The target is a bacterial protein containing an ArsR-type helix-turn-helix domain, and the sequence shown may be just one domain of it. The binder is an antibody Fv.

Target sequence: MDSSHAVRALSALSQETRLAVFRLLVRAGSEGLAAGRIAEALGVALPTLSFHLKELAQAGLVTSRAQSRFVIYTADYDQMSALLGFLTENCCRGIAAADPATDACCEPVGACEGTPS

Starting Fv: VH: DVQLQESGPSLVKPSQTLSLTCSVTGDSIRDDYWSWIRKFPGNRLEYMGFVSFSGKTHYNPSLKSRISITRDTSKNQYYLDLNSVTTEDTATYYCANQVLDYWGQGTLVTVSA VL: DIVLTQSPATLSVTPGNSVSLSCRASQSVEQFLHWYQQKSHESPRLLIKYADELESGIPSRFSGSGSGTDFTLSINSVETEDFGMYFCQQAKELLMTFGGGTKLEIK

Predicted complex (target, then binder):
């Protein structure tokens, strides 16, 4: 994931309802949820939810599939993992000095503690 | 193709209960939100409330003590009951889904003695 | 309740001219404002959703703009089939509300 993709994903999540939707779908797992279930769980009007689901889908954070007459939404776990990886790469717990090499602060210590596995 | 059809009396006396049925075809009501809206003679629209896919309801506060919206998923119908009607409840009543892109034809209900 | 105020109440126009209809909300509804047309003896018809998204099948002479509290429906080159009532509706809250309507009539 590059910086521009990360900015788009973060921008889509920077809204209270979209953040709540995304977190709910992460908990729902690969089975996902229909829009009506999401709306009821969060107390959000269906038209408002539909707008936010479109914004999340356009940012690549959720996907949808047809299941019978329903559209089922799921969080994109690969995109979520890529975003978290981008944010935590080179996770230096401090900066000893200004270093033009930029990412060297983590490599001497090994893997970042935020990604133990 | 989803279609909604209102049915019920066209004339109701004051103090009685107005009861309407919405019959839905082309889709199951189990998995959507279903609304009642009314249009008064002066062309004012009022959102009356909805019943959710789980049977929870949300009502316009101006009607809260008088309104009941229920459903029967086995008949694919949902219902409006409005208690203690007055002549001010004379209106055309519509059923619709919550996103309001599917509407019934509307039924005029007159409240008069 | 979010109150929607539409103006003018009546708008008389000669076919071929362009018009704008106003809807003002008592508090922000963000982009969650929809526009409906209702002709005599018909059910309301969705024209514009989310302030500016044209509904499928609606002629491109219709357009919407605005956000927050101030919204506009525009009709370029009004045609005879466009006469009727126009309503705005907020979908921000669970209790949806409608504007009082604007009647578009032939001048």
């Amino acid at each position: 994931m590059d910086s521009s993709h990360a900015v788009r994903a973060l921008s889509a999540l920077s809204q209270e309802t979209r953040l709540a939707v995304f977190r709910l779908l992460v908990r729902a797992g690969s089975e996902g949820l229909a829009a009506g279930r999401i709306a009821e769980a969060l107390g959000v009007a269906l038209p408002t939810l539909s707008f936010h689901l479109k914004e999340l889908a356009q940012a690549g954070l959720v996907t949808s599939r047809a299941q019978s007459r329903f559209v089922i939404y799921t969080a994109d776990y690969d995109q979520m993992s890529a975003l978290l990886g981008f944010l935590t790469e080179n996770c230096c717990r401090g900066i000893a000095a200004a270093d033009p090499a930029t990412d060297a602060c983590c490599e001497p210590v090994g893997a970042c503690e935020g990604t133990p596995s | 193709d989803v279609q909604l059809q209102e049915s019920g009396p066209s004339l109701v006396k004051p103090s009685q209960t107005l009861s309407l049925t919405c019959s839905v075809t082309g889709d199951s009501i189990r998995d959507d939100y279903w609304s009642w809206i009314r249009k008064f003679p002066g062309n004012r629209l009022e959102y009356m409330g909805f019943v959710s896919f789980s049977g929870k309801t949300h009502y316009n506060p101006s009607l809260k003590s008088r309104i009941s919206i229920t459903r029967d998923t086995s008949k694919n119908q949902y219902y409006l009951d409005l208690n203690s009607v007055t002549t001010e409840d004379t209106a055309t009543y519509y059923c619709a889904n919550q996103v309001l892109d599917y509407w019934g034809q509307g039924t005029l209900v007159t409240v008069s003695a | 309740d979010i109150v929607l105020t539409q103006s003018p109440a009546t708008l008389s126009v000669t076919p071929g001219n362009s018009v704008s209809l106003s809807c003002r909300a008592s508090q922000s509804v963000e982009q969650f404002l929809h526009w409906y047309q209702q002709k005599s003896h018909e059910s309301p018809r969705l024209l514009i959703k989310y302030a500016d998204e044209l509904e499928s099948g609606i002629p491109s002479r219709f357009s919407g703009s605005g956000s927050g509290t101030d919204f506009t429906l525009s009709i370029n080159s009004v045609e005879t089939e466009d006469f009727g009532m126009y309503f705005c509706q907020q979908a921000k809250e669970l209790l949806m509300t409608f504007g009082g309507g604007t009647k578009l009539e032939i001048k």

The site runs from the helix carrying G36 and E40, through the G43–A45 loop, into a second helix spanning L46 to K54. Q15, R69 and F70 lie at its edges. Target residues have no prefix, while H: and L: mark the binder's heavy and light chains, each numbered sequentially. Every structure and outcome here is computed, and none rests on a binding measurement.

What does L:M96F do in CDR-L3?

Prediction: The modelled interface improves. Methionine packs only against P47, whereas phenylalanine covers A45 as well, and nearby L:L94 gains contact with V44. A few packing contacts disappear elsewhere, but a broad ring seems to suit this patch of small nonpolar side chains. The variant becomes the running best.

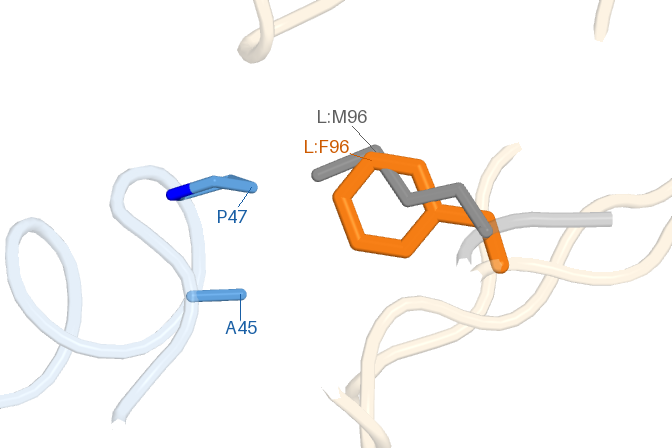
L:M96F beside A45 and P47, with the old side chain in gray, the new one in orange and target residues in blue. Throughout, dashed lines are the polar contacts of just the one model drawn; only those that persist from model to model count as bonds in the text.

What happens with L:F32Q in CDR-L1 and L:K92A in CDR-L3?

Prediction: The pair outperforms the running best in silico. L:F32 lies against T48, F51 and H52. Glutamine gives up H52, keeps the other two and adds a hydrogen bond to T48, while position L:92 only grazes T48 before and after. Elsewhere, L:E30 gains a hydrogen bond to Q15 and H:Q98 settles against A45. A polar partner for the threonine may explain the gain, though the substitutions cannot be credited separately. Both are carried forward.

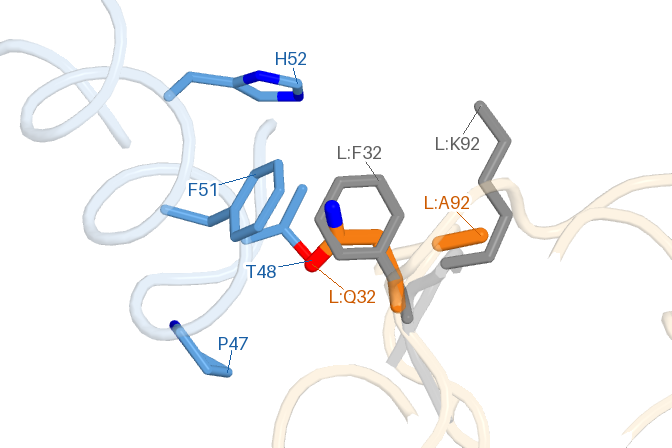
L:F32Q and L:K92A, shown with P47, T48, F51 and H52.

How does L:Q32S fare alongside L:Y50L in CDR-L2?

Prediction: The interface deteriorates sharply in the model. Serine still hydrogen bonds to T48 but no longer packs against it or F51. Leucine keeps the tyrosine's contact with F51, yet loses both its packing on P47 and its hydrogen bond to that residue's backbone. Salt bridges around R69 also rearrange. The smaller side chains probably leave the second helix poorly covered, and neither is kept.

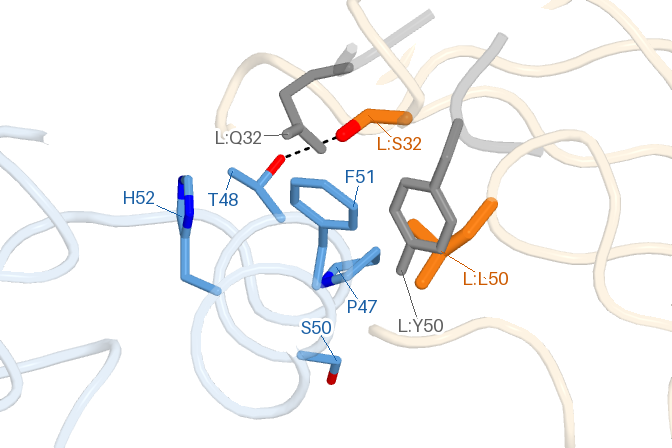
L:Q32S and L:Y50L, shown with P47, T48, S50, F51 and H52.

What is the effect of H:F53L in CDR-H2?

Prediction: This substitution is predicted to be harmless, with no clear benefit. Leucine rests against G36 just as phenylalanine does, which suggests that covering this glycine does not require an aromatic ring. The running best keeps its phenylalanine.

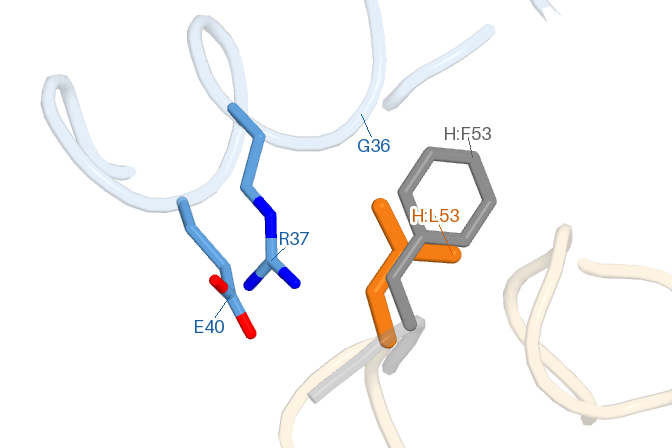
H:F53L near G36, R37 and E40.

What about combining H:S52G in CDR-H2 with L:L94M in CDR-L3?

Prediction: The combination underperforms in silico. H:S52 packs against E40 and hydrogen bonds to it, while glycine, with no hydroxyl to offer, makes no lasting contact. Methionine keeps the leucine's contacts with G43 and V44 but misses A45, which H:Q98 also loses. Either substitution could account for the decline, and both are dropped.

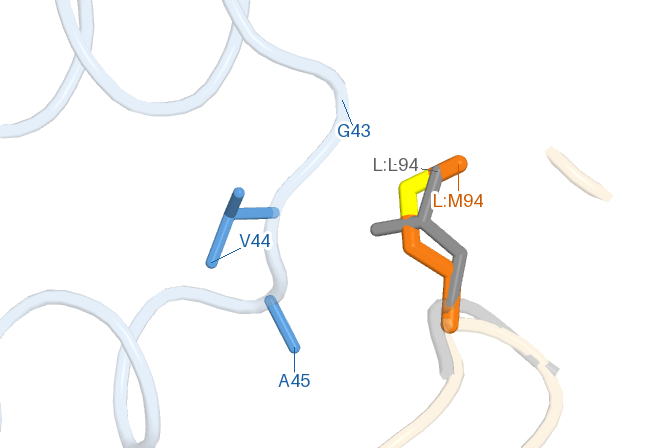
L:L94M beside G43, V44 and A45.

What follows from H:Y33Q in CDR-H1 and L:E30Q in CDR-L1?

Prediction: Together they are predicted to be harmful. H:Y33 hydrogen bonds to the backbone at G36 and E40 and packs against G36 and L46. Glutamine retains only the L46 contact. At L:30, the amide preserves the hydrogen bond to Q15, so losing the tyrosine's reach to the first helix is the likelier cause. The running best stands.

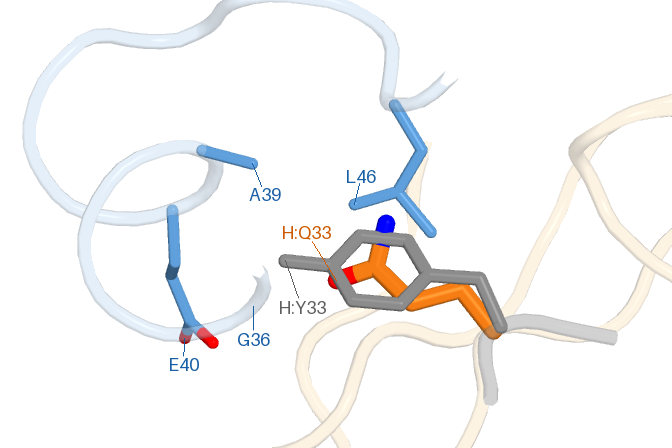
H:Y33Q with G36, A39, E40 and L46.

How does the design respond to H:R30A in CDR-H1 and H:Q98W in CDR-H3?

Prediction: It underperforms badly in silico, and the model cannot place the binder with confidence. In the running best, H:R30 sits near the like-charged R69, and H:Q98 packs against A45 while hydrogen bonding to the L46 backbone. Removing a repulsion looks benign, so the bulky tryptophan is the more natural suspect, but there are no reliable new contacts to confirm this. Neither substitution is retained.

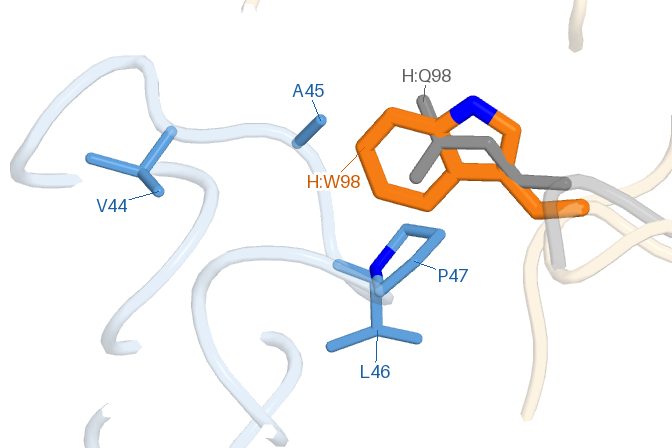
H:Q98W with V44, A45, L46 and P47.

What does H:Y33D in CDR-H1 do when paired with L:Y50F in CDR-L2?

Prediction: The modelled interface deteriorates severely. Aspartate touches only L46, losing the tyrosine's backbone hydrogen bonds and its packing on G36. Phenylalanine preserves the packing on P47 and F51 but lacks the hydroxyl that bonds to the P47 backbone. Losing backbone anchors on both helices at once plausibly explains the size of the drop. Both tyrosines stay.

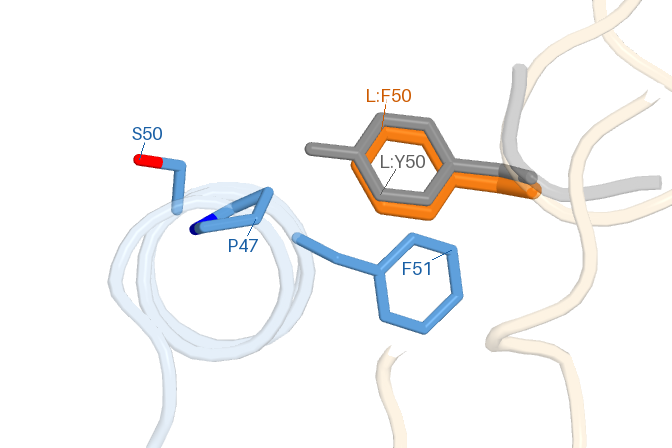
L:Y50F beside P47, S50 and F51.

Does L:E53T in CDR-L2 change anything?

Prediction: It is essentially neutral in silico. The glutamate forms a salt bridge with K54 in the starting model but only brushes it in the running best, and threonine has no consistent contact. This charge pair appears to contribute little. The running best is unchanged.

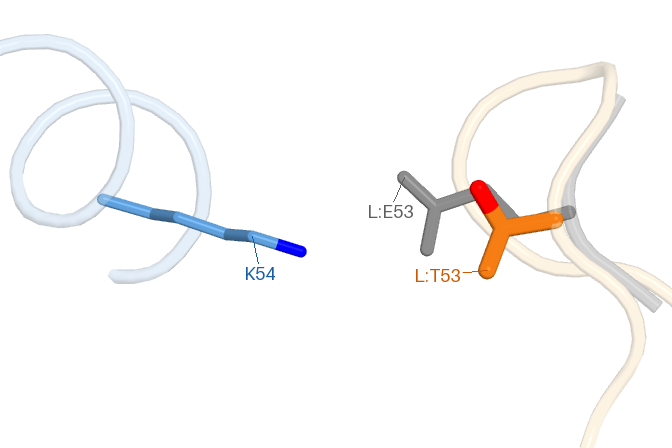
L:E53T near K54.

What comes of L:A92K and L:L94S, both in CDR-L3?

Prediction: The pair is predicted to be very harmful. The restored lysine, like alanine, scarcely reaches T48. Leucine spans G43, V44 and A45, but serine touches only A45, and H:Y33 also loses its packing on G36. Uncovering the nonpolar loop is a reasonable explanation, although the lysine may contribute too. The variant is set aside.

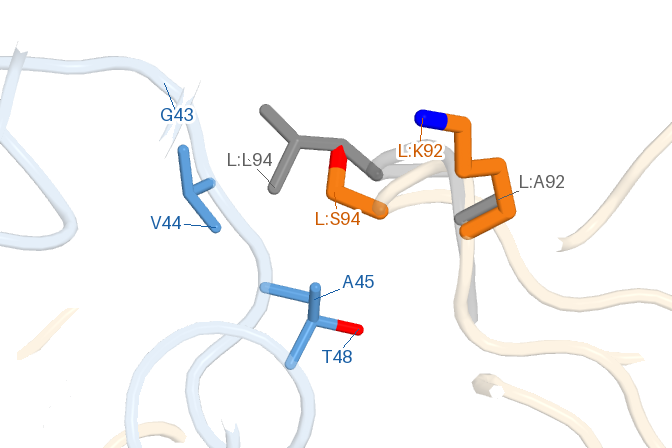
L:L94S and L:A92K, shown with G43, V44, A45 and T48.

How do H:D32N in CDR-H1 and H:V99Y in CDR-H3 perform?

Prediction: They are predicted to be helpful. Valine makes only glancing contact with P47, whereas tyrosine packs against L46 and P47 and hydrogen bonds to S50. Position H:32 goes from a marginal touch on L46 to no steady contact. The tyrosine, filling space and supplying a hydroxyl, is the likelier source of the gain, though it is not tested alone. Both substitutions enter the running best.

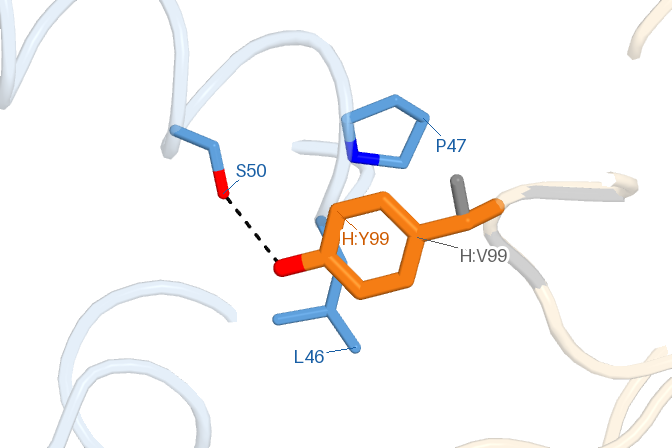
H:V99Y with L46, P47 and S50.

What if H:Y33V in CDR-H1 is joined by L:Y50E in CDR-L2?

Prediction: This variant underperforms by a wide margin in silico. Valine keeps none of the tyrosine's contacts with G36, E40 and L46. Glutamate leaves P47 and F51 and merely grazes V71. The binder shifts on the target, and H:Y99 loses its hydrogen bond to S50, suggesting that the two replaced tyrosines help set the binding orientation. Neither change is kept.

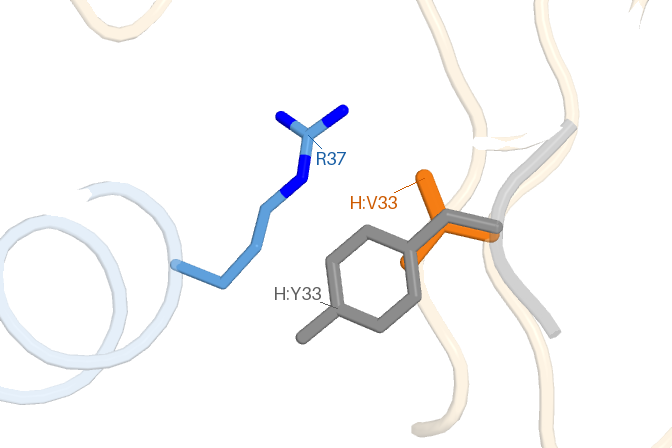
H:Y33V near R37, with the old binder laid onto the new pose.

What is the result of H:Y33L in CDR-H1 with H:Y99L in CDR-H3?

Prediction: The modelled interface deteriorates. At H:33, leucine loses the backbone hydrogen bonds and the G36 contact, and hardly reaches L46. At H:99, it packs against P47 but gives up L46 and the bond to S50. Hydrophobic character alone seems a poor replacement for the length and hydroxyls of this pair of tyrosines, so the running best keeps them.

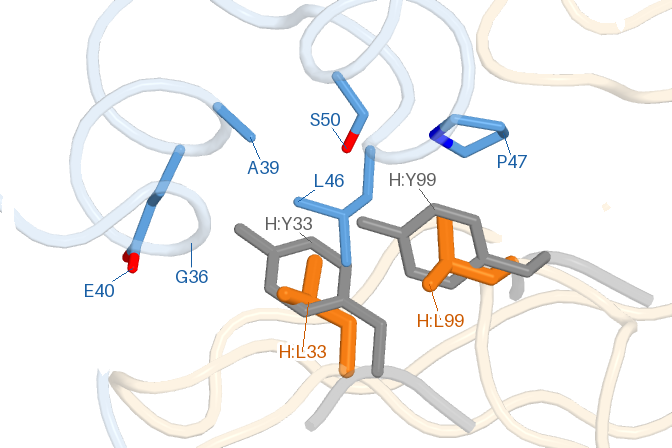
H:Y99L and H:Y33L, shown with G36, A39, E40, L46, P47 and S50.

Where do L:E30I in CDR-L1 and L:Y50F in CDR-L2 lead?

Prediction: The two are predicted to be strongly harmful. Isoleucine cannot make the glutamate's hydrogen bond to Q15, and phenylalanine again packs against P47 and F51 without bonding to the backbone. The H:Y99 bond to S50 and the H:Q98 contact with A45 also vanish. Both variants carrying L:Y50F fare much worse, which points to the hydroxyl, though each includes a second substitution. The running best is retained.

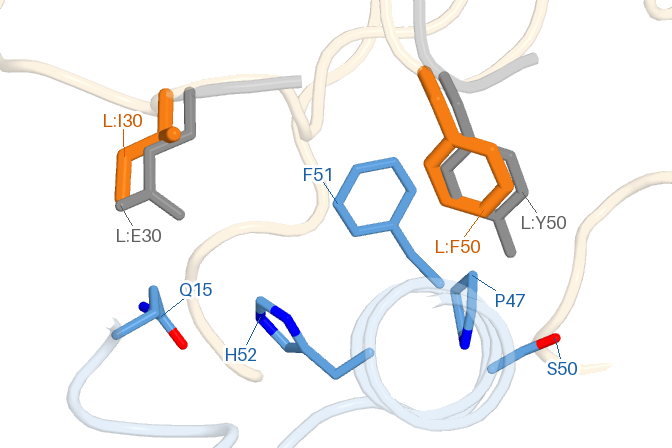
L:Y50F and L:E30I, shown with Q15, P47, S50, F51 and H52.

What do H:Q98W and H:Y99V do side by side in CDR-H3?

Prediction: The modelled interface deteriorates greatly. Tryptophan packs against A45 and L46 but loses the glutamine's P47 contact and its hydrogen bond to the L46 backbone. Valine still contacts L46 and P47 but cannot bond to S50. Packing apparently fails to compensate for the lost hydrogen bonds, and neither substitution is adopted.

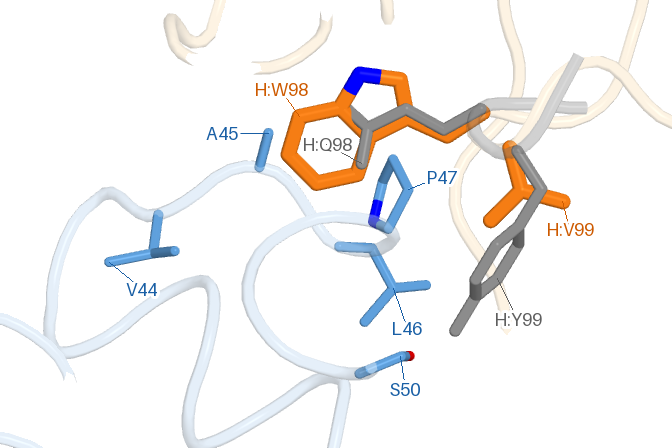
H:Q98W and H:Y99V, shown with V44, A45, L46, P47 and S50.

The best design overall carries L:M96F, L:F32Q, L:K92A, H:D32N and H:V99Y. It far outperforms the starting Fv in silico, and its interface is predicted with confidence.

Final Fv: VH: DVQLQESGPSLVKPSQTLSLTCSVTGDSIRDNYWSWIRKFPGNRLEYMGFVSFSGKTHYNPSLKSRISITRDTSKNQYYLDLNSVTTEDTATYYCANQYLDYWGQGTLVTVSA VL: DIVLTQSPATLSVTPGNSVSLSCRASQSVEQQLHWYQQKSHESPRLLIKYADELESGIPSRFSGSGSGTDFTLSINSVETEDFGMYFCQQAAELLFTFGGGTKLEIK

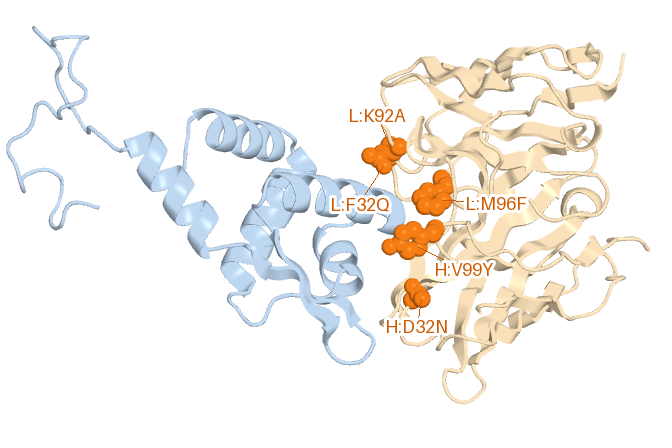
The whole final complex, with the target in pale blue, the binder in pale orange and side chains that differ from the start as orange spheres.

The predictions favor a binder that covers the target's G43–F51 stretch while hydrogen bonding to its backbone and small polar side chains. They favor tyrosine at H:33 for the G36 and E40 backbone, at L:50 for P47 and F51, and at H:99 for L46, P47 and S50. Glutamine suits H:98, by the L46 backbone, and L:32, by T48. The nonpolar patch from G43 to P47 is best served by leucine at L:94 and phenylalanine at L:96. Serine at H:52 and a hydrogen-bonding side chain at L:30 supply partners for E40 and Q15.

There is room to vary H:53 and L:53, where leucine and threonine, respectively, make little predicted difference. The changes to avoid are replacing the three tyrosines, putting tryptophan at H:98, and shrinking L:32, L:94 or H:52. Most of this evidence comes from paired substitutions, so the overall pattern is firmer than the verdict on any one residue.